Researcher: The target is a bacterial inosose isomerase, with this sequence: MLGKALHTKSIWKSNLMTDIRLASEAGFGAMEVASSKIWDYLSSGSPLSDVTERLKQYNMQIISINDIANVERTDDDAMRNTLAETEKLSAVAQRLGCDCIQLVPLLALEGRSEDEVIALTAKNIARICDIGAKYGVRFQLEPVGWSPINSLRLTQKLIQAVGRDNFGTVIDFFHLFVGGDTTPDDVRHFDPNRIYHIHFCDCRLPKEGESFDETILRGMYAGEGEVPLAEWVQAVKDTGYEGWWSYELISAKHWQCDVAEVAAETSRLLDKYVLNR

The starting minibinder is: GMTYKEQLKEMRRLTSAYQKELLDLGKENESALREKLSGFSKRQLQYLYNVFQFDPEAKNLVRVIEEAIKEK

Modelled complex:
């Protein structure tokens, strides 16, 4: 049965403990949580057990932590730091009952072929996956519109090259739409066992002369943009995917709104566009 | 103007060319960071902001980029 999740970047200005209550009150069953909100919470000296108690109180679960960035490191010291981050975040995820961490490829790797980028990134991700496996953690790659790895085709090649059963992808509507190389047919033919979560949103392309700014271009509620949402939603359902749909509203405008109202509206829009209720 | 795909390519180019230096300056020398950022156009600063805005290692860098954008 399909479930609703709130991505905490939708209510970015809020804190972790408030996010748990707001997601529950808005009718979400799960959350994707930005790692910075977890680190901010822990930096206060507060115990992580208070978070797990609050999750239980509100019948809420954290299904993914976003994220570990720059997974295509070529510098050995930088990669050692990434692996240390992986260990630390995987341990936190395990304590929270969360089995998924997001990986984000942000580095350009200019001058390298597609095959070189895949091979280098796959070596790094295999090491990340082996660490996470010790904690029962799987990893979802987010294809990023301004990254060399910006399509489901490239993500599939990466999954094959990594060769680990705890590696898959998130289907992010914004990044795949603006990446320009992924169609609804590509989505419907993707292996649902490798689809860990969906990042649901709407967006538009930049107007002539407009700078590419994610917080503007996806800064709108579903139905206000250019994504053919019914077609993309149906393509995901056609795979047989039965997991969580995470509403990720990255919006400079809506970050200035009442966070409870944003949580409620994103919940209602998932009901409308995904759950048909 | 530039197509959005050309903009994405420029964002990747800027990241490749400057990421390490900007992150290091953001951690070590805000005055030098401001001097370095003064050499970018407003559009280039907006691209760098988009690239770094959620990176927890870049909090100081992002704040200074945002201030630099306002000054353009």
């Amino acid at each position: 049965m399909l479930g609703k999740a709130l991505h905490t970047k939708s209510i970015w200005k809020s804190n972790l403990m408030t996010d748990i209550r707001l997601a529950s009150e808005a009718g979400f069953g799960a959350m994707e949580v930005a790692s910075s909100k977890i680190w901010d919470y822990l930096s206060s000296g507060s115990p992580l057990s208070d978070v797990t108690e609050r999750l239980k109180q509100y019948n809420m679960q954290i299904i993914s932590i976003n994220d570990i960035a720059n997974v295509e490191r070529t510098d050995d010291d930088a990669m050692r730091n990434t692996l240390a981050e992986t260990e630390k975040l995987s341990a936190v995820a395990q304590r929270l009952g969360c089995d998924c961490i997001q990986l984000v490829p942000l580095l350009a790797l200019e001058g390298r072929s597609e095959d070189e980028v895949i091979a280098l990134t796959a070596k790094n991700i295999a090491r990340i996956c082996d660490i996470g496996a010790k904690y029962g953690v799987r990893f979802q790659l987010e294809p990023v519109g301004w990254s060399p790895i910006n399509s489901l085709r490239l993500t599939q090649k990466l999954i094959q090259a990594v060769g680990r059963d705890n590696f898959g992808t998130v289907i992010d509507f914004f990044h795949l739409f603006v990446g320009g190389d992924t169609t609804p047919d590509d989505v419907r033919h993707f292996d649902p066992n490798r689809i860990y979560h969906i990042h649901f949103c709407d967006c538009r392309l930049p107007k002539e002369g407009e700078s590419f700014d994610e917080t503007i271009l996806r800064g709108m509620y579903a139905g206000e943009g250019e994504v053919p949402l019914a077609e993309w939603v149906q393509a995901v359902k056609d795979t047989g995917y039965e997991g969580w749909w995470s509403y990720e509203l990255i919006s400079a405008k809506h970050w200035q709104c009442d966070v409870a109202e944003v949580a409620a509206e994103t919940s209602r829009l998932l009901d409308k566009y995904v759950l048909n209720r | 103007g530039m197509t959005y795909k050309e903009q994405l390519k420029e964002m990747r180019r800027l990241t490749s060319a400057y990421q390490k230096e900007l992150l290091d300056l953001g951690k070590e020398n805000e005055s030098a960071l401001r001097e370095k950022l003064s050499g970018f156009s407003k559009r280039q600063l907006q691209y760098l902001y988009n690239v770094f805005q959620f990176d927890p290692e870049a909090k100081n860098l992002v704040r200074v980029i945002e201030e630099a954008i306002k000054e353009k």

Modeller: Every structure and binding outcome discussed here is a computational prediction, not a measurement.

Researcher: What does Lys5→Phe/Gln7→Leu do to the binder?

Modeller: It is predicted to destabilize the complex greatly. In the binder's first helix, Gln7 lies against target Ser211 and Phe212 and hydrogen-bonds to the backbone of Glu210 and Phe212, while binder Lys5 only grazes the target. Leucine cannot make those bonds, a plausible cause, but the mutant cannot be placed reliably.

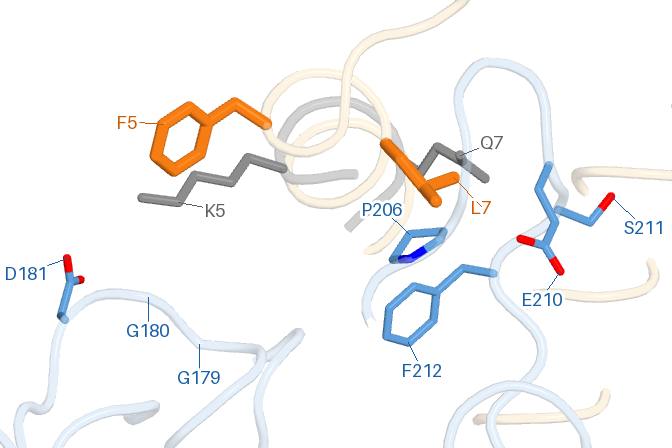
Lys5→Phe/Gln7→Leu, with old side chains gray, new ones orange, and target residues including Gly179, Glu210 and Phe212 blue. The close-ups each come from a single predicted structure, whose polar contacts are dashed; the text counts only contacts that most of the models share.

Researcher: And Gly1→Ser/Gln7→Asn?

Modeller: This ranks far below the starting design, still our reference. Binder Gly1 has no lasting target contact. Asparagine keeps glutamine's amide but is a carbon shorter, so it may not reach the target backbone. The mutant's position is too uncertain to check.

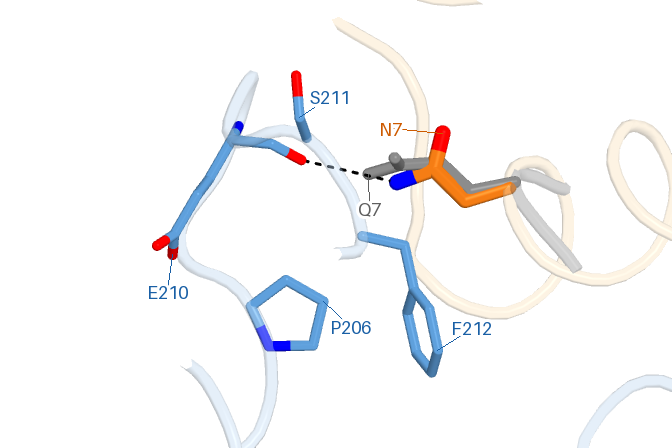
Gln7→Asn beside target Glu210, Ser211 and Phe212.

Researcher: What about Gln7→Asn/Gln19→Asn?

Modeller: Predicted affinity is again far lower, with no dependable binding geometry. Binder Gln19 only brushes the target, so suspicion falls on the edit shared with the previous mutant.

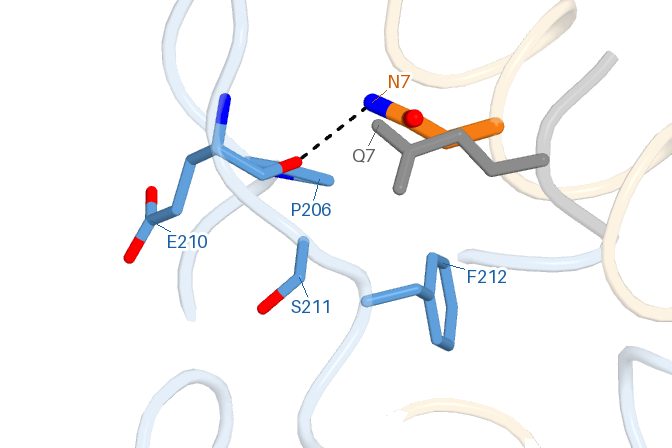
Gln7→Asn near target Pro206, Glu210 and Phe212.

Researcher: How does Leu8→Thr/Met11→Val fare?

Modeller: It is predicted to bind much more weakly. Binder Leu8 and Met11 both rest on target Trp146 and Phe212. Shorter, beta-branched residues probably cover those rings poorly and suit a helix less, though no trustworthy arrangement emerges to show it.

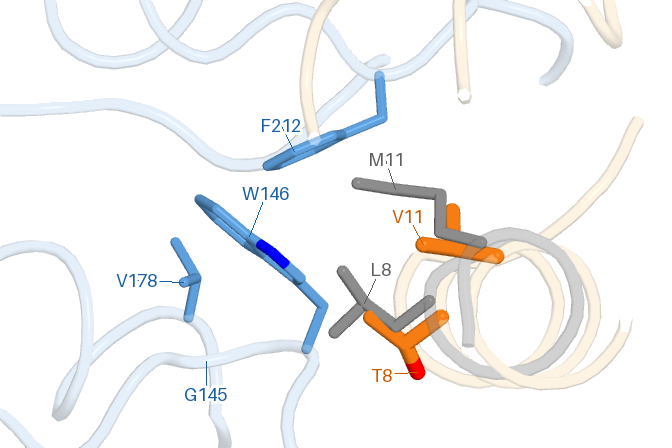
Leu8→Thr/Met11→Val with target Trp146, Val178 and Phe212.

Researcher: What happens with Gln19→Arg/Pro56→Tyr?

Modeller: The mutant ranks higher and becomes the reference. In a binder loop, Pro56 has no steady partner, whereas Tyr56 lies against Ser36 and Trp39 on a target helix, plausibly burying more surface. Binder Arg19 meets target Asn70, though close to the like charge of Arg73. Binder Ser16 also gains a hydrogen bond to the backbone of target Ala108.

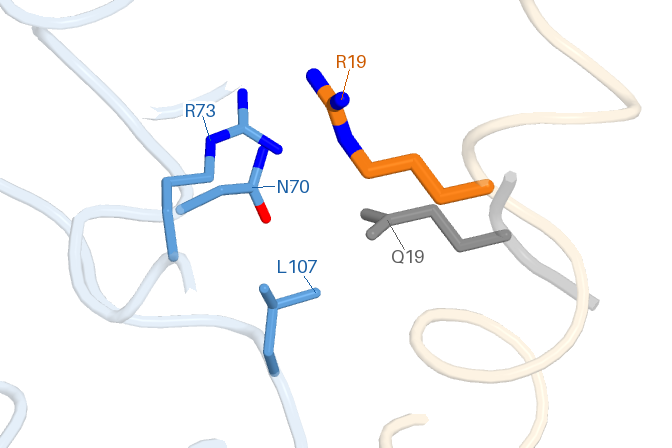
Gln19→Arg among target Asn70, Arg73 and Leu107.

Researcher: And Met11→Gln/Arg43→Leu on that background?

Modeller: Predicted affinity is far lower. Binder Gln11 loses methionine's contact with target Phe212 and scarcely reaches Trp146, suggesting that a polar amide suits this aromatic patch poorly. In the binder's third helix, Leu43 gives up arginine's hydrogen bond to the backbone of target Gly209. This mutant alone cannot apportion the blame.

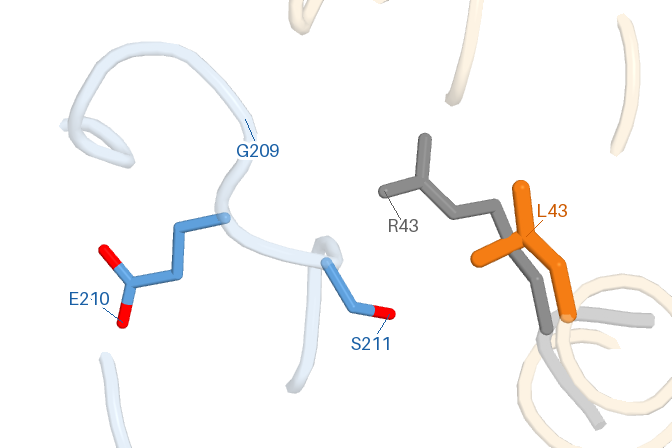
Arg43→Leu beside target Gly209, Glu210 and Ser211.

Researcher: What about Arg43→Ser/Tyr56→Pro?

Modeller: It is predicted to bind more weakly. Binder Ser43 hydrogen-bonds to target Ser211 instead of Gly209, while restoring proline removes the packing against target Ser36 and Trp39. That is consistent with the tyrosine being useful, and it stays.

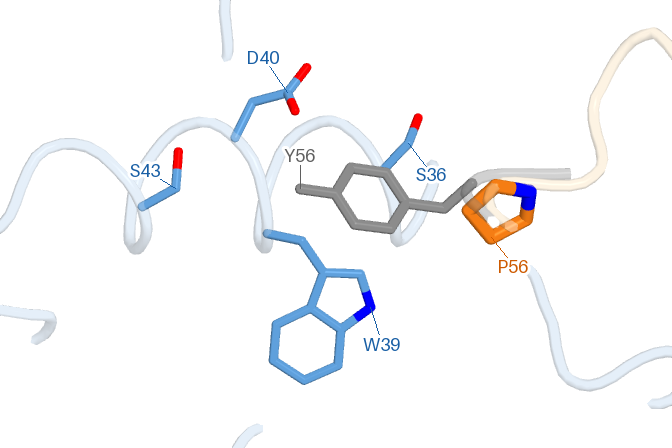
Tyr56→Pro with target Ser36, Trp39 and Asp40.

Researcher: How does Arg19→Gly/Asn50→Thr compare?

Modeller: The pair is predicted to stabilize the complex, and both edits carry forward. Thr50, in the binder's third helix, stays against target Trp146 but drops asparagine's bond to the Glu214 backbone. Removing binder Arg19 may relieve repulsion from target Arg73. Target Glu110 also gains a salt bridge with binder Arg12 and a backbone hydrogen bond with binder Ser16, so the benefit could be indirect.

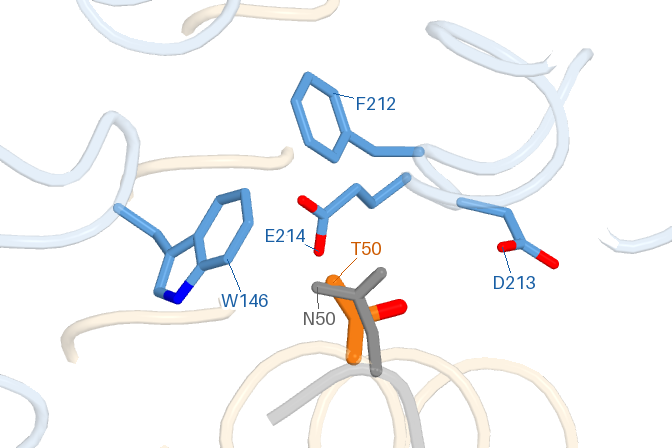
Asn50→Thr near target Trp146, Phe212 and Glu214.

Researcher: What does Tyr4→Phe/Phe54→His do?

Modeller: It ranks lower. Binder Phe4 keeps tyrosine's packing on target Val178, Leu205, Pro206 and Phe212, but has no hydroxyl to bond to the Val178 backbone. In the binder loop, His54 gains hydrogen bonds to target Lys9 and Glu214 but loses phenylalanine's contact with Trp12 and Trp255. Either loss could matter.

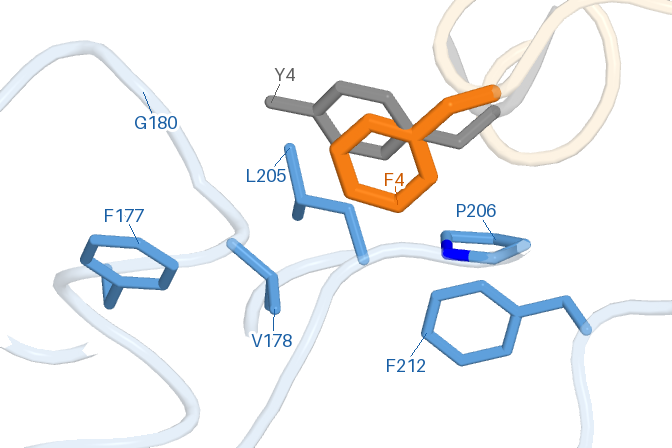
Tyr4→Phe among target Val178, Leu205, Pro206 and Phe212.

Researcher: And Gln7→Arg/Val51→Thr?

Modeller: This mutant is predicted to bind far more weakly. Binder Arg7 merely skims the target loop, without glutamine's backbone bonds, so length and polarity alone seem insufficient. Thr51, in the binder's third helix, also loosens valine's contact with target Trp146.

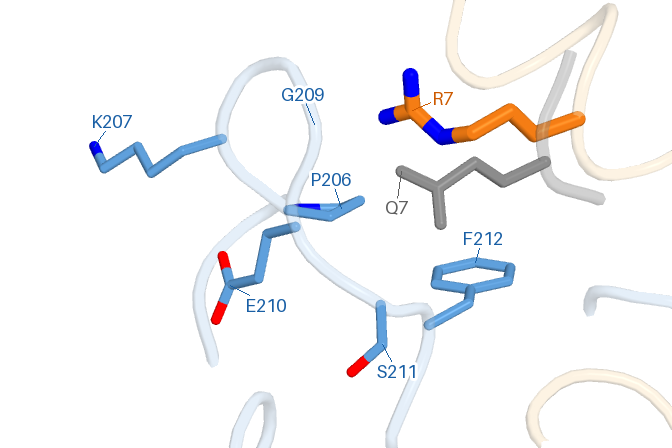
Gln7→Arg beside target Lys207, Glu210 and Phe212.

Researcher: What about Arg13→Lys/Val51→Ala?

Modeller: Predicted affinity is lower. Binder Arg13 only grazes target Glu110, and lysine finds no steady partner. The likelier cause is binder Ala51, which seems too small to cover target Trp146 as valine does. The salt bridge from binder Arg12 to target Glu110 goes too.

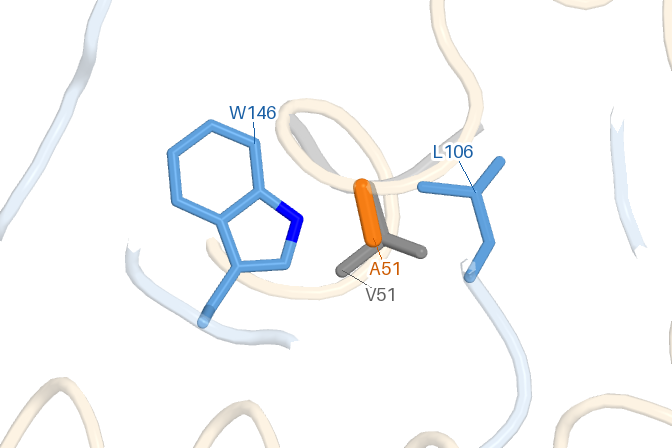
Val51→Ala with target Leu106 and Trp146.

Researcher: How does Gln7→Asn/Leu23→Met fare?

Modeller: It is predicted to destabilize the complex. Here binder Asn7 still touches target Phe212 but lacks the backbone hydrogen bonds, supporting the idea that it is too short. Binder position 23 makes only glancing contact with either side chain, and binder Tyr4 loses its bond to target Val178.

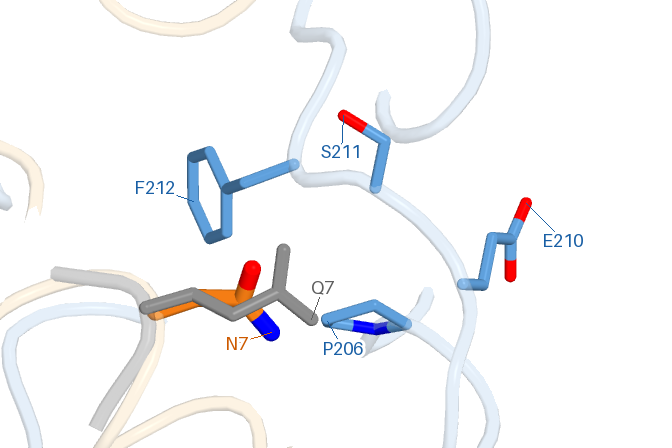
Gln7→Asn with target Pro206, Glu210, Ser211 and Phe212.

Researcher: What happens with Met11→Phe/Asp55→Pro?

Modeller: It ranks about level with the reference, which stays. Binder Phe11 covers target Trp146 and Phe212 as methionine does, suggesting that another large hydrophobic residue can serve. In the binder loop, Pro55 keeps contact with target Ala69 and trades a hydrogen bond to Asn70 for packing against Leu106.

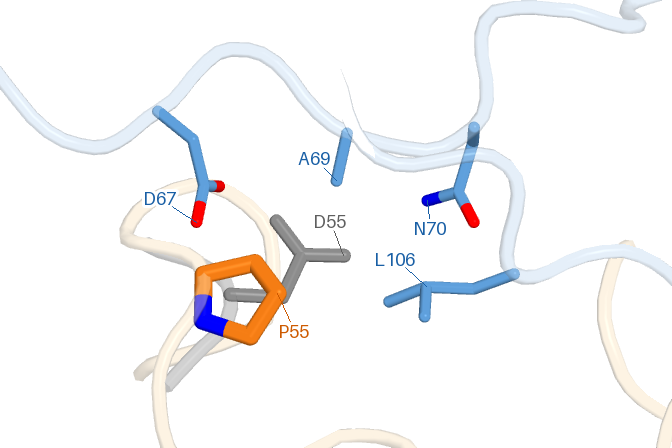
Asp55→Pro near target Ala69, Asn70 and Leu106.

Researcher: And Thr15→Met/Phe54→Gln?

Modeller: Predicted affinity is much lower. Met15, in the binder's first helix, adds target Leu106 to the existing Leu107 contact. Binder Gln54, like histidine earlier, bonds to target Lys9 and Glu214 but leaves Trp12 and Trp255. Polar bonds apparently cannot replace that aromatic packing, although binder Arg12 also loses its salt bridge.

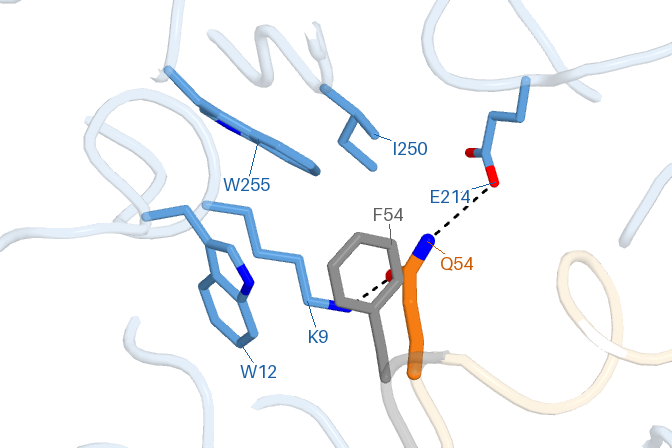
Phe54→Gln among target Lys9, Trp12, Glu214 and Trp255.

Researcher: What does Lys20→Glu/Arg43→Leu do?

Modeller: It is predicted to bind more tightly and becomes the reference. In the binder's first helix, Lys20 rests on target Asp75, whereas Glu20 forms a salt bridge with target Arg73 and hydrogen-bonds to the side chain and backbone of Thr74. Binder Asp24 also pairs with that arginine. These gains seem to outweigh losing binder Arg43's backbone bond and Arg12's salt bridge. Since Leu43 is tolerated here, Met11→Gln looks the likelier culprit in their earlier pairing.

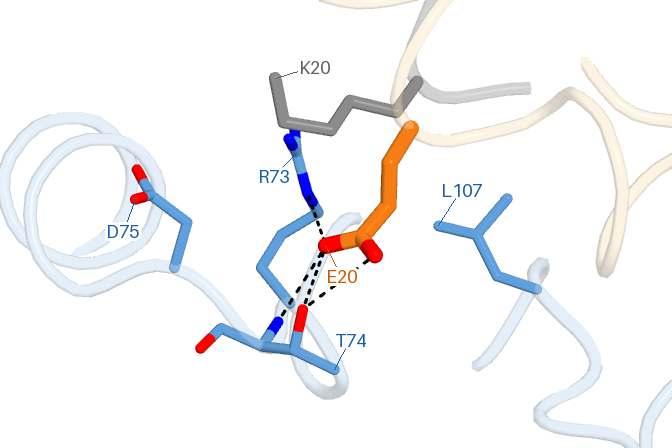
Lys20→Glu beside target Arg73, Thr74 and Asp75.

Researcher: What about Leu8→Phe/Glu57→Gln?

Modeller: Predicted affinity is essentially unchanged, so neither edit is kept. Binder Phe8 retains target Trp146 and Phe212 and adds Gly145 and Val178. In the binder loop, Gln57 stays against target Glu85 without the like charge. Both look favorable, so the contacts do not explain the lack of gain.

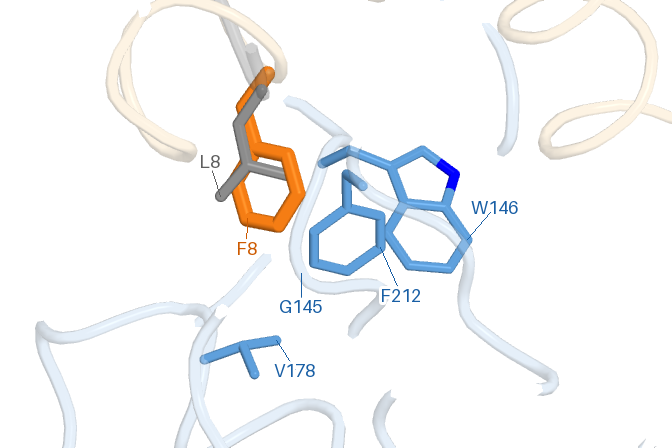
Leu8→Phe with target Gly145, Trp146, Val178 and Phe212.

Researcher: Which design ranks highest overall?

Modeller: The one carrying Gln19→Gly/Lys20→Glu/Arg43→Leu/Asn50→Thr/Pro56→Tyr. It ranks far above the start and has a confidently predicted interface. Its sequence is: GMTYKEQLKEMRRLTSAYGEELLDLGKENESALREKLSGFSKLQLQYLYTVFQFDYEAKNLVRVIEEAIKEK

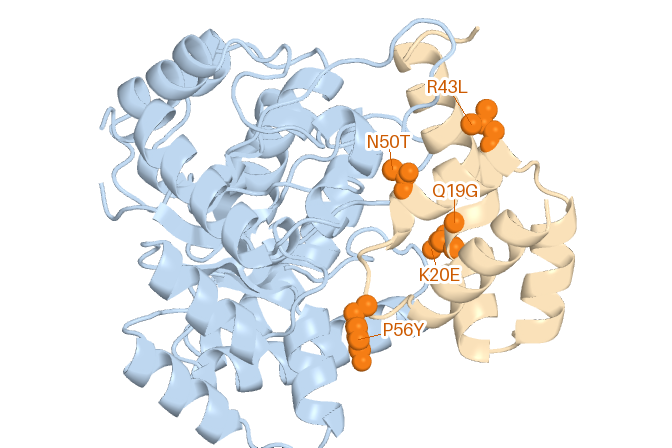
The whole final complex, with the target pale blue, the binder pale orange, and side chains that differ from the start as orange spheres.

Researcher: What does this target want from a binder?

Modeller: Because the edits come in pairs, individual roles are inferred. The predictions favor glutamine at binder position 7, reaching the backbone of target Glu210 and Phe212, and large hydrophobic residues at binder positions 8 and 11, covering target Trp146 and Phe212. Binder Tyr4 and Val51 are best retained, although the tyrosine's hydrogen bond is absent from the final model. In the binder loop, aromatic rings are favored: Phe54 against target Trp12 and Trp255, and Tyr56 against target Trp39. Near target Arg73, the preference is for acidic residues such as binder Glu20 and Asp24, while binder position 43 can do without arginine.

The predictions disfavor replacing binder Gln7 even with asparagine, putting small or polar residues at 8, 11 or 51, and trading the aromatic packing at 54 for hydrogen bonds.